The target was a bacterial lipoyl-binding domain-containing protein.

Target sequence: MPNTVIKMPQLGESVAEGTIGRWLKKPGDRVERDEPLVEIQTDKVNAEVPSPVAGILQQILLPEGTTASVKTDMAIIGDESPDAASPPSASDAPGAQGPEGTTSQRTPLRRRR

Starting antibody Fv, numbered sequentially along each chain: VH: QVQLQQSGAELVKPGASVKLSCKASGYSFTLSIFYWVKQRPGQGLEWIGEINPLNDKTNFNEKFKSKATLTVDKSSSTAYMQLSSLTSEDSAVYYCTRIIDGFYWGQGTLVTVSA VL: DIQMTQSPASLSVSVGETVTITCRASENIYRMVAWYQQKQGKSPQLLVYAANRLADGVPSRFSGSGSGTQYSLKINSLQSEDFGSYYCQHYWRSPWTFGGGTKLEIK

This is the structural model for those sequences.
């Protein structure tokens, strides 16, 4: 199941940004679909934003007090604990049995944008 | 353009107080928290505290709780930090910062405490 | 309080080399880590936030990684404009704290 990126919602037609008031969950917490994740403050309305999926809150990208525009990434929800994944270093190349056989390129893991 | 314009350098005597300013422009004054950071010459950075201009709520690093007072003035779009009972330990550059789609920093205000 | 132990305190390296700077947190900070570059006489500038997300306008030769208590900033193929001081910072719980800094100098 792919990770779901939680984005700053548009809480009104003329609302272009919001401020993280309070996270109601922490990384590692299980969340259910429609369970409140975060309180958002705007100049017009305050609202709780529910999770669109069930899963584990893997990462919080915007701390409390952060102001961000609509569609800015706020959090990641997926199947794995936030402490589970560190990809092996390239210096861990094993013997003949261990070539990484993915079809993806060896490009850096970085995504610019 | 988000901009944070800080007040000019201060030369003050021990025991005095100083009030530093941080004027915000290019973004809503009340929607984002103001943070304050101290940097002694040639040394690292210390978070002092924060103020939410929407409701004037503050939060402090305990080290600075009796040293710093944070206020805002909505009519001038300016955040203030007052430092009291100055000693040589208070000589530093002080930054204001906000987190708006990124971390925005003022240019810093040098405070020099000298007899 | 959460302490950030940053290493090394200084590095002397040549243009074109690859550098790794590390920070260890005294407890889990859940990838709520920022990295800053500071040039002499200037305010800090954000490079990386959320452990591995590159700030807008930052060259792709910078990257962040880590989880739990261990975090790194990597600079591939150093350029002359990369020399200066680097700081990590956690923003998990108040008070926010910074690493002690790493001064990166030309060899």
């Amino acid at each position: 199941m792919p990770n779901t990126v939680i984005k700053m919602p548009q809480l009104g037609e003329s609302v272009a940004e919001g401020t993280i008031g309070r996270w109601l969950k922490k990384p590692g917490d299980r969340v259910e679909r429609d369970e409140p994740l975060v309180e958002i403050q705007t100049d017009k309305v305050n609202a709780e934003v529910p999770s669109p999926v069930a899963g584990i809150l893997q990462q919080i990208l915007l701390p409390e007090g952060t102001t961000a525009s609509v569609k800015t990434d706020m959090a990641i929800i997926g199947d794995e604990s936030p402490d589970a994944a560190s990809p092996p270093s390239a210096s861990d190349a094993p013997g003949a049995q261990g070539p990484e056989g993915t079809t993806s390129q060896r490009t850096p893991l970085r995504r610019r944008r | 353009q988000v901009q944070l314009q800080q007040s000019g350098a201060e030369l003050v005597k021990p025991g005095a107080s100083v009030k530093l300013s941080c004027k915000a422009s290019g973004y809503s004054f009340t929607l984002s928290i103001f943070y304050w950071v101290k940097q002694r010459p040639g040394q690292g950075l210390e978070w002092i505290g924060e103020i939410n201009p929407l409701n004037d709520k503050t939060n402090f690093n305990e080290k600075f709780k009796s040293k710093a007072t944070l206020t805002v003035d909505k009519s001038s779009s300016t955040a203030y930090m007052q430092l009291s009972s100055l000693t040589s330990e208070d000589s530093a550059v002080y930054y204001c910062t906000r987190i708006i789609d990124g971390f925005y920093w003022g240019q810093g205000t040098l405070v020099t405490v000298s007899a | 309080d959460i302490q950030m132990t940053q290493s090394p305190a200084s590095l002397s390296v040549s243009v074109g080399e690859t550098v790794t700077i590390t920070c260890r947190a005294s407890e889990n900070i859940y990838r709520m880590v920022a990295w800053y570059q500071q040039k002499q006489g200037k305010s800090p500038q954000l490079l990386v936030y959320a452990a591995n997300r590159l700030a807008d306008g930052v060259p792709s030769r910078f990257s962040g990684s880590g989880s739990g208590t261990q975090y790194s900033l990597k600079i591939n193929s150093l350029q002359s404009e990369d020399f200066g001081s680097y700081y990590c910072q956690h923003y998990w719980r108040s008070p926010w704290t910074f690493g002690g800094g790493t001064k990166l100098e030309i060899k």

All structures and binding effects described here were predicted by a model, and none was measured in a laboratory.

The first design combined heavy-chain D101->N with light-chain N28->H and Y49->L. D101 had paired backbones with target T67, rested on A68 and hydrogen-bonded to S69 and T72. Light-chain N28 had no stable contact, and Y49 grazed target L61. The model suggested that these mutations left affinity higher than before, and the design became the parent sequence. N101 kept everything but the bond to target T72, while L49 reached target P63. Removing a negative charge near a rather acidic surface may have helped, though no mutation was tested alone.

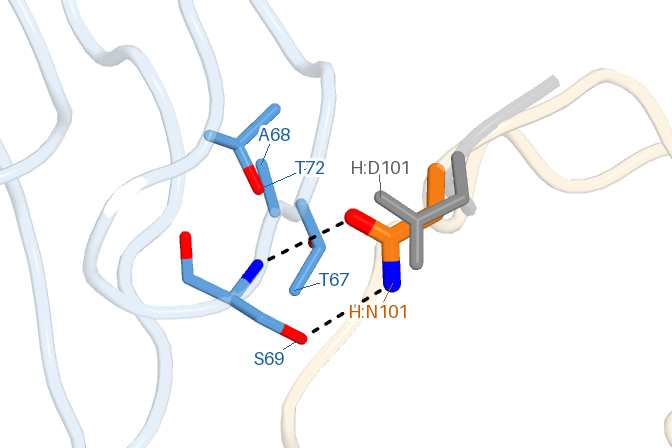
Heavy-chain D101->N near target T67, A68, S69 and T72, with the old binder laid onto the new pose (old side chain gray, new orange, target residues blue). Here and below, any dashes link polar atoms that lie close in one sampled model; some don't hold up in repeat predictions, and the text doesn't count them.

Next came heavy-chain F29->R, at a position with no lasting target contact. Scoring it suggested poorer binding, so it was dropped. The arginine found no partner either, and the antibody adopted a different pose. The local contacts did not explain the loss.

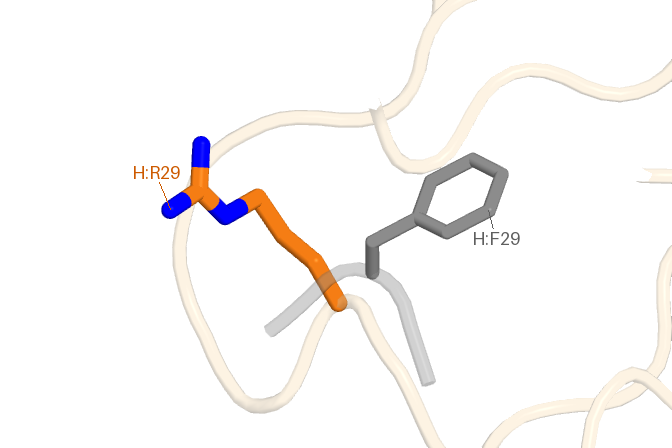
Heavy-chain F29->R, with the old binder laid onto the new pose and no target residue close enough to draw.

Light-chain Y91->I replaced a ring that lay against target P63. Its predicted effect on binding was positive, and it was kept. Isoleucine still met P63, and light-chain M32 now did too. Heavy-chain I100 reached target T67 and light-chain W92 reached target P27, although light-chain A50 stopped packing against target Q59. A smaller hydrophobic side chain probably let the neighboring loops settle closer.

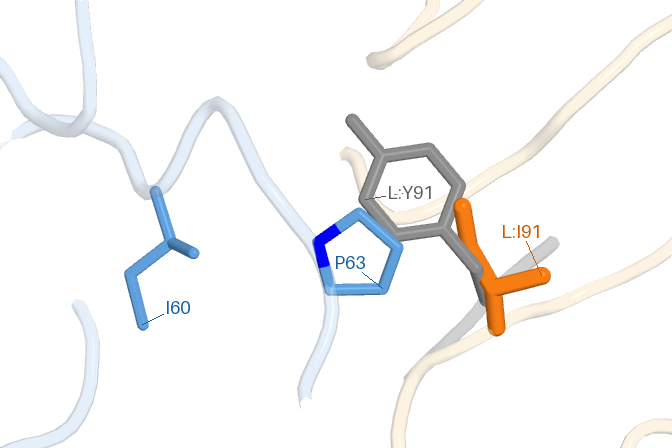
Light-chain Y91->I beside target I60 and P63.

Light-chain L49->Y restored the original framework tyrosine, where leucine by now only brushed target L61. In simulations of the complex, this variant was predicted to bind more favorably than the parent sequence, which it replaced. Tyrosine touched L61 just as lightly, so the contacts offered no explanation, but the result hinted that leucine had not driven the first design's gain.

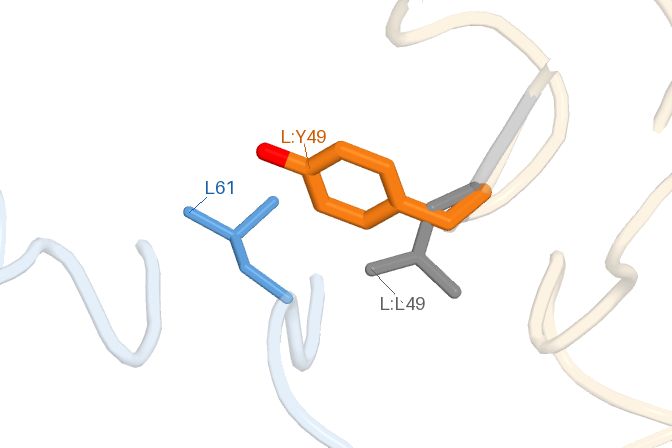
Light-chain L49->Y near target L61, with the old binder laid onto the new pose.

Heavy-chain L31->R and light-chain Y49->R were evaluated together. L31 had nestled among target E17, T19, T42 and T67, its backbone bonded to T19, while Y49 skimmed target L61. The resulting antibody was predicted to be a far looser binder than the parent sequence and was discarded. R31 formed salt bridges with target E17 and D43, and R49 bonded to the backbone of target L61, but the leucine's packing was gone and light-chain W92 left target P27. Charged groups pay to shed their water, and the new bonds may not have covered that cost.

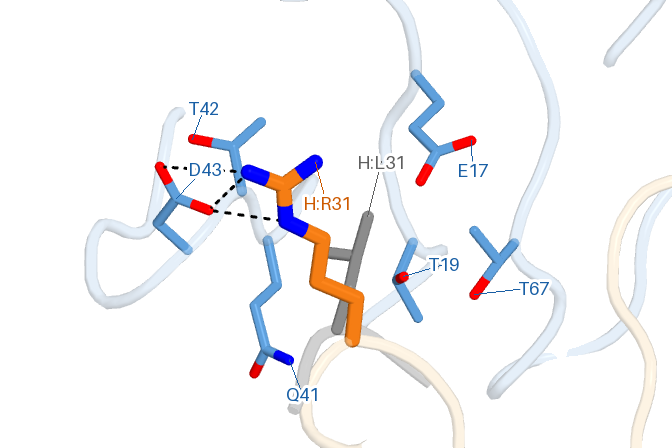
Heavy-chain L31->R among target E17, T19, Q41, T42, D43 and T67.

Another design paired heavy-chain S28->G with light-chain M32->Q. The serine had grazed target D43, and the methionine had lain across target I60 and P63. My read of the prediction was a probable large loss in affinity, and the parent sequence stayed. G28 had no stable contact. Q32 packed against target I60 and bonded to its backbone but missed P63, and heavy-chain L31 lost much of its packing. A polar glutamine may have suited this nonpolar patch poorly, though neither mutation was tested alone.

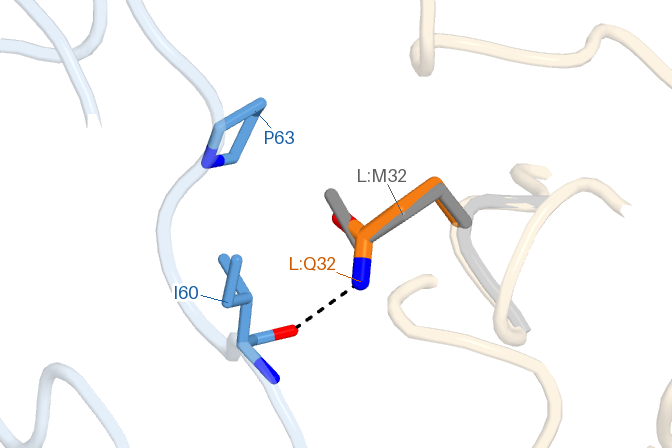
Light-chain M32->Q beside target I60 and P63, with the old binder laid onto the new pose.

Heavy-chain S28->D and L31->F then came with light-chain M32->L, changing the serine near target D43, the leucine among the target threonines, and the methionine over target I60 and P63. The model suggested that they left affinity lower than before, and none was kept. D28 found no partner, while F31 spread onto target G18 and D43. L32 held target I60 but not P63, and light-chain W92 lost target P27. Both replacements for methionine had thus fallen short of the proline, suggesting that its long, flexible side chain mattered.

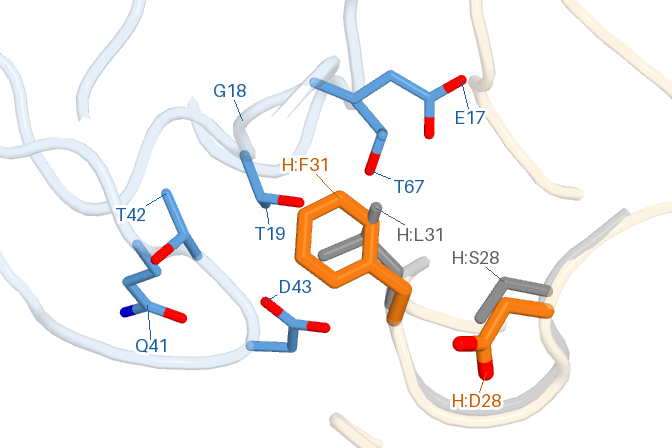
Heavy-chain L31->F and S28->D near target E17, G18, T19, Q41, T42, D43 and T67, with the old binder laid onto the new pose.

Light-chain Y30->P, R53->S and I91->V altered residues resting on target P27, L61 and P63, respectively. Scoring them suggested much poorer binding, and they were set aside. P30 and V91 kept their partners, but S53 gave up target L61 and only brushed R110. Heavy-chain L31 also slipped off target E17 and T67. Shrinking three side chains at once probably left the interface too loosely filled.

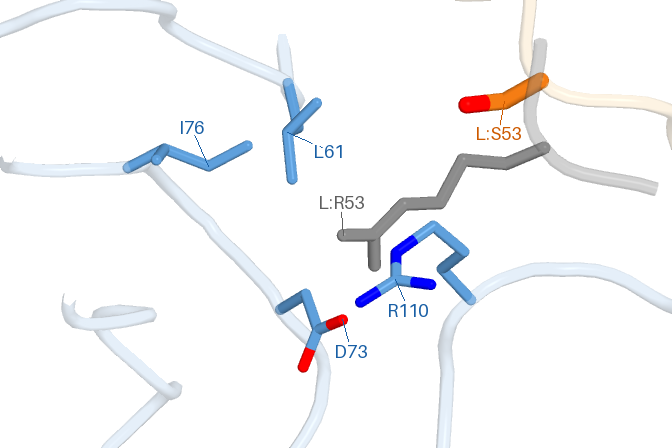
Light-chain R53->S with target L61, D73, I76 and R110.

Heavy-chain L54->Y and light-chain R31->K changed residues in glancing contact with target Q41 and Q59, respectively. Their computed effect on binding was neutral, so the parent sequence stood. Y54 had no lasting contact, K31 settled against target Q59, and heavy-chain L31 lost target T67. Small gains and losses may have canceled.

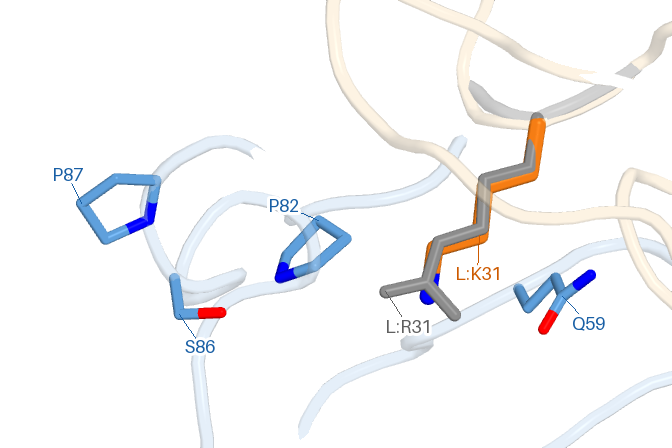
Light-chain R31->K with target Q59, P82, S86 and P87.

Heavy-chain S32->D replaced a serine that hydrogen-bonded to target T67. In simulations, the variant was predicted to bind less favorably than the parent sequence and was dropped. Aspartate leaned on T67 without the bond, and heavy-chain L31 moved from target T67 to D43. A larger, charged group that cannot donate a side-chain hydrogen bond probably suited this spot poorly.

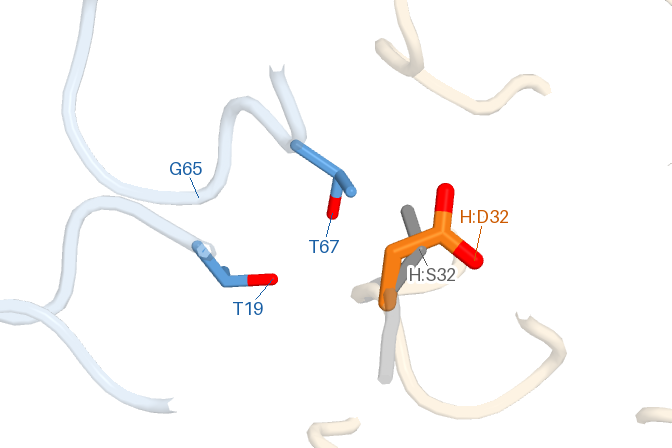
Heavy-chain S32->D near target T19, G65 and T67.

Under evaluation next were heavy-chain S28->G, N52->S and I99->M. S28 had skimmed target D43, N52 had bonded to target Q41, and I99 had lain on target T66 while pairing backbones with T67. The result was modeled as about as tight a binder as the parent sequence, which was retained. M99 kept those contacts and added target P63 and G65, G28 grazed target E17, and S52 lost its bond. Light-chain W96 also left target P63, so the added packing may simply have offset the losses.

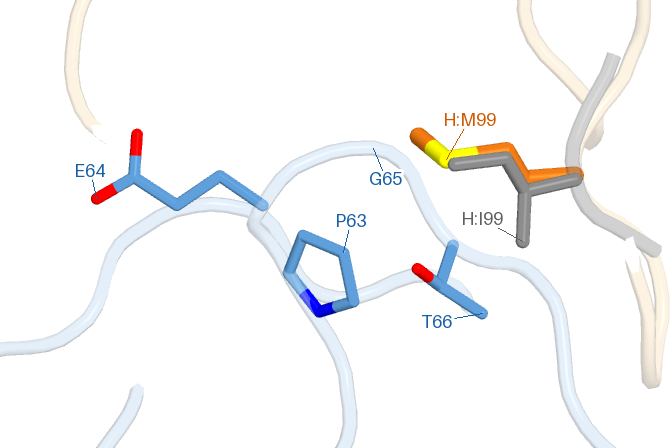
Heavy-chain I99->M beside target P63, E64, G65 and T66.

Heavy-chain I33->R, N52->D and N101->L followed. I33 had touched target G65, N52 had bonded to target Q41, and N101 had run along target T67, A68 and S69. I read the prediction as probably no real difference in affinity, and nothing was carried forward. R33 added target E64, and D52 lost contact. L101 traded hydrogen bonds to target S69 for packing but kept the backbone pairing with T67. That pairing survived with aspartate, asparagine and leucine, which may explain the position's tolerance.

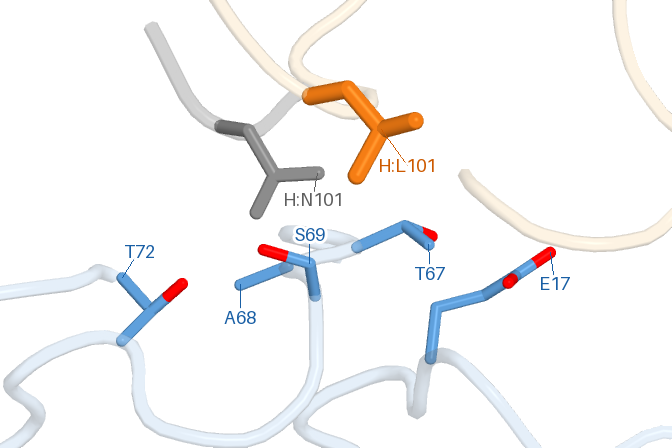
Heavy-chain N101->L with target E17, T67, A68, S69 and T72.

Light-chain H28->N and R31->L changed residues that only brushed target D83 and Q59, respectively. The model suggested that the pair left affinity higher than before, and both entered the parent sequence. The restored N28 had no stable contact, while L31 packed against target Q59 and light-chain N52 gained a hydrogen bond to it. Lysine had also packed there in a neutral design, so the new bond or the removal of charge may have mattered more than packing alone.

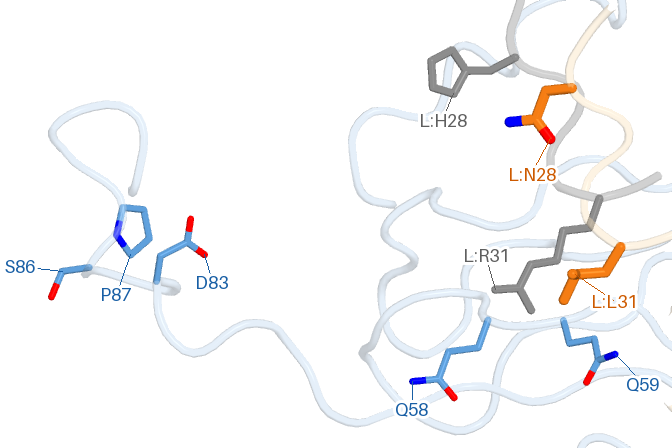
Light-chain R31->L and H28->N with target Q58, Q59, D83, S86 and P87.

The next design carried light-chain Y30->R, A50->D and R93->P. Y30 had covered target K26 and P27, A50 had sat against target L61 with its backbone bonded to Q59, and R93 had no lasting contact. Scoring suggested far poorer binding, and the design was rejected. R30 kept target P27 and bonded to Q58 but lost K26. Light-chain D50 and N52 both lacked the earlier bonds to target Q59, and light-chain M32 and W96 left target P63. A charge beside hydrophobic target L61 may have displaced the light chain, despite a new salt bridge from its R53 to target D73.

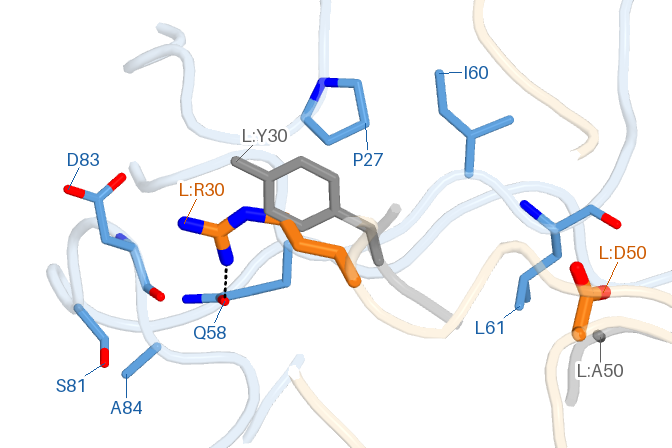
Light-chain Y30->R and A50->D near target P27, Q58, I60, L61, S81, D83 and A84, with the old binder laid onto the new pose.

Heavy-chain F29->R returned, now with I33->K and F103->W in the same chain. Neither phenylalanine had a stable contact, and I33 just reached target G65. The predicted effect on binding was positive, and all three were kept. R29 formed a salt bridge with target D43, K33 packed and paired backbones with target G65, and W103 lay against target P63. Because F29->R alone had fared worse, the gain probably depended on one or both of its companions.

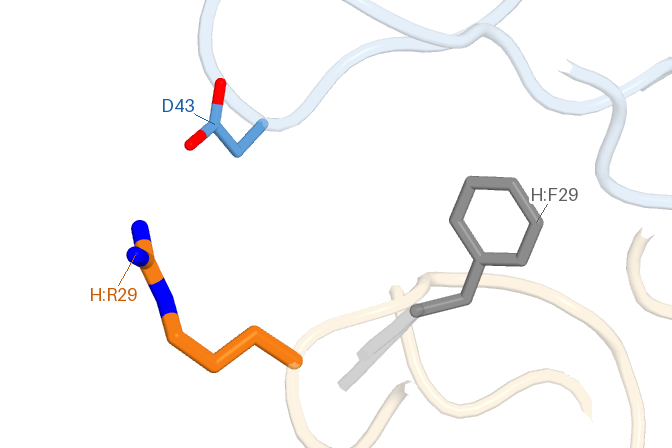
Heavy-chain F29->R near target D43, with the old binder laid onto the new pose.

Heavy-chain R29->F and K33->N, with light-chain L31->G, replaced the partners of target D43, G65 and Q59, respectively. In simulations, this variant was predicted to bind about as favorably as the parent sequence, which stayed. F29 and G31 made no lasting contact, N33 preserved both interactions with target G65, and heavy-chain L31 rearranged its contacts. The salt bridge thus looked dispensable, pointing to the backbone pairing or heavy-chain W103 as the likelier source of the preceding gain.

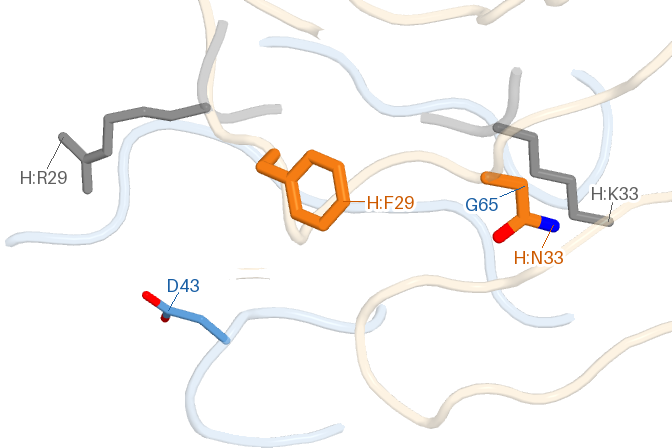
Heavy-chain K33->N and R29->F with target D43 and G65.

The best design carried heavy-chain F29->R, I33->K, D101->N and F103->W, with light-chain R31->L and Y91->I. It was predicted to bind far better than the starting antibody, with a confidently modeled interface.

Final sequence: VH: QVQLQQSGAELVKPGASVKLSCKASGYSRTLSKFYWVKQRPGQGLEWIGEINPLNDKTNFNEKFKSKATLTVDKSSSTAYMQLSSLTSEDSAVYYCTRIINGWYWGQGTLVTVSA VL: DIQMTQSPASLSVSVGETVTITCRASENIYLMVAWYQQKQGKSPQLLVYAANRLADGVPSRFSGSGSGTQYSLKINSLQSEDFGSYYCQHIWRSPWTFGGGTKLEIK

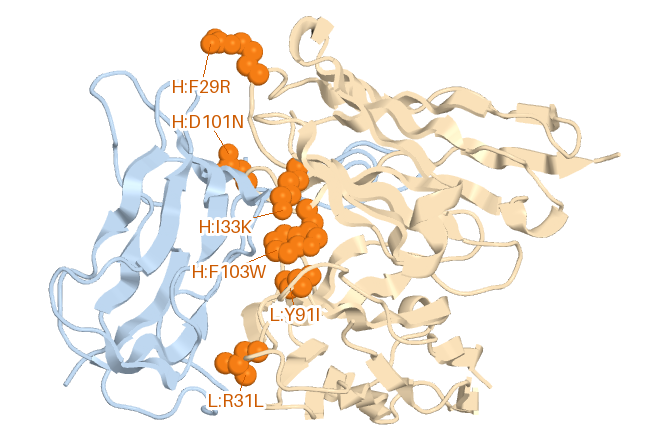
The whole final complex, with the target pale blue, the binder pale orange and side chains that differ from the start as orange spheres.

Overall, the predictions favored a heavy chain that hydrogen-bonded along target E64 to S69. Heavy-chain positions 33, 99 and 101 paired backbones with this stretch and tolerated varied side chains, whereas position 32 preferred serine to aspartate. Nearby, heavy-chain position 31 did best as leucine, packed against target threonines.

The predictions also favored hydrophobic cover for target P63, supplied by light-chain M32, I91 and W96 and heavy-chain W103. Around it, the best light chain had aromatic Y30 against target K26 and P27, small A50 and long R53 against target L61, uncharged L31 and N52 at target Q59, and tyrosine at position 49. Although the evidence came from combined mutations, the predictions argued against trading nonpolar packing for salt bridges, placing new charges beside target L61, shrinking several contact residues together, or replacing light-chain M32 with a side chain that missed target P63.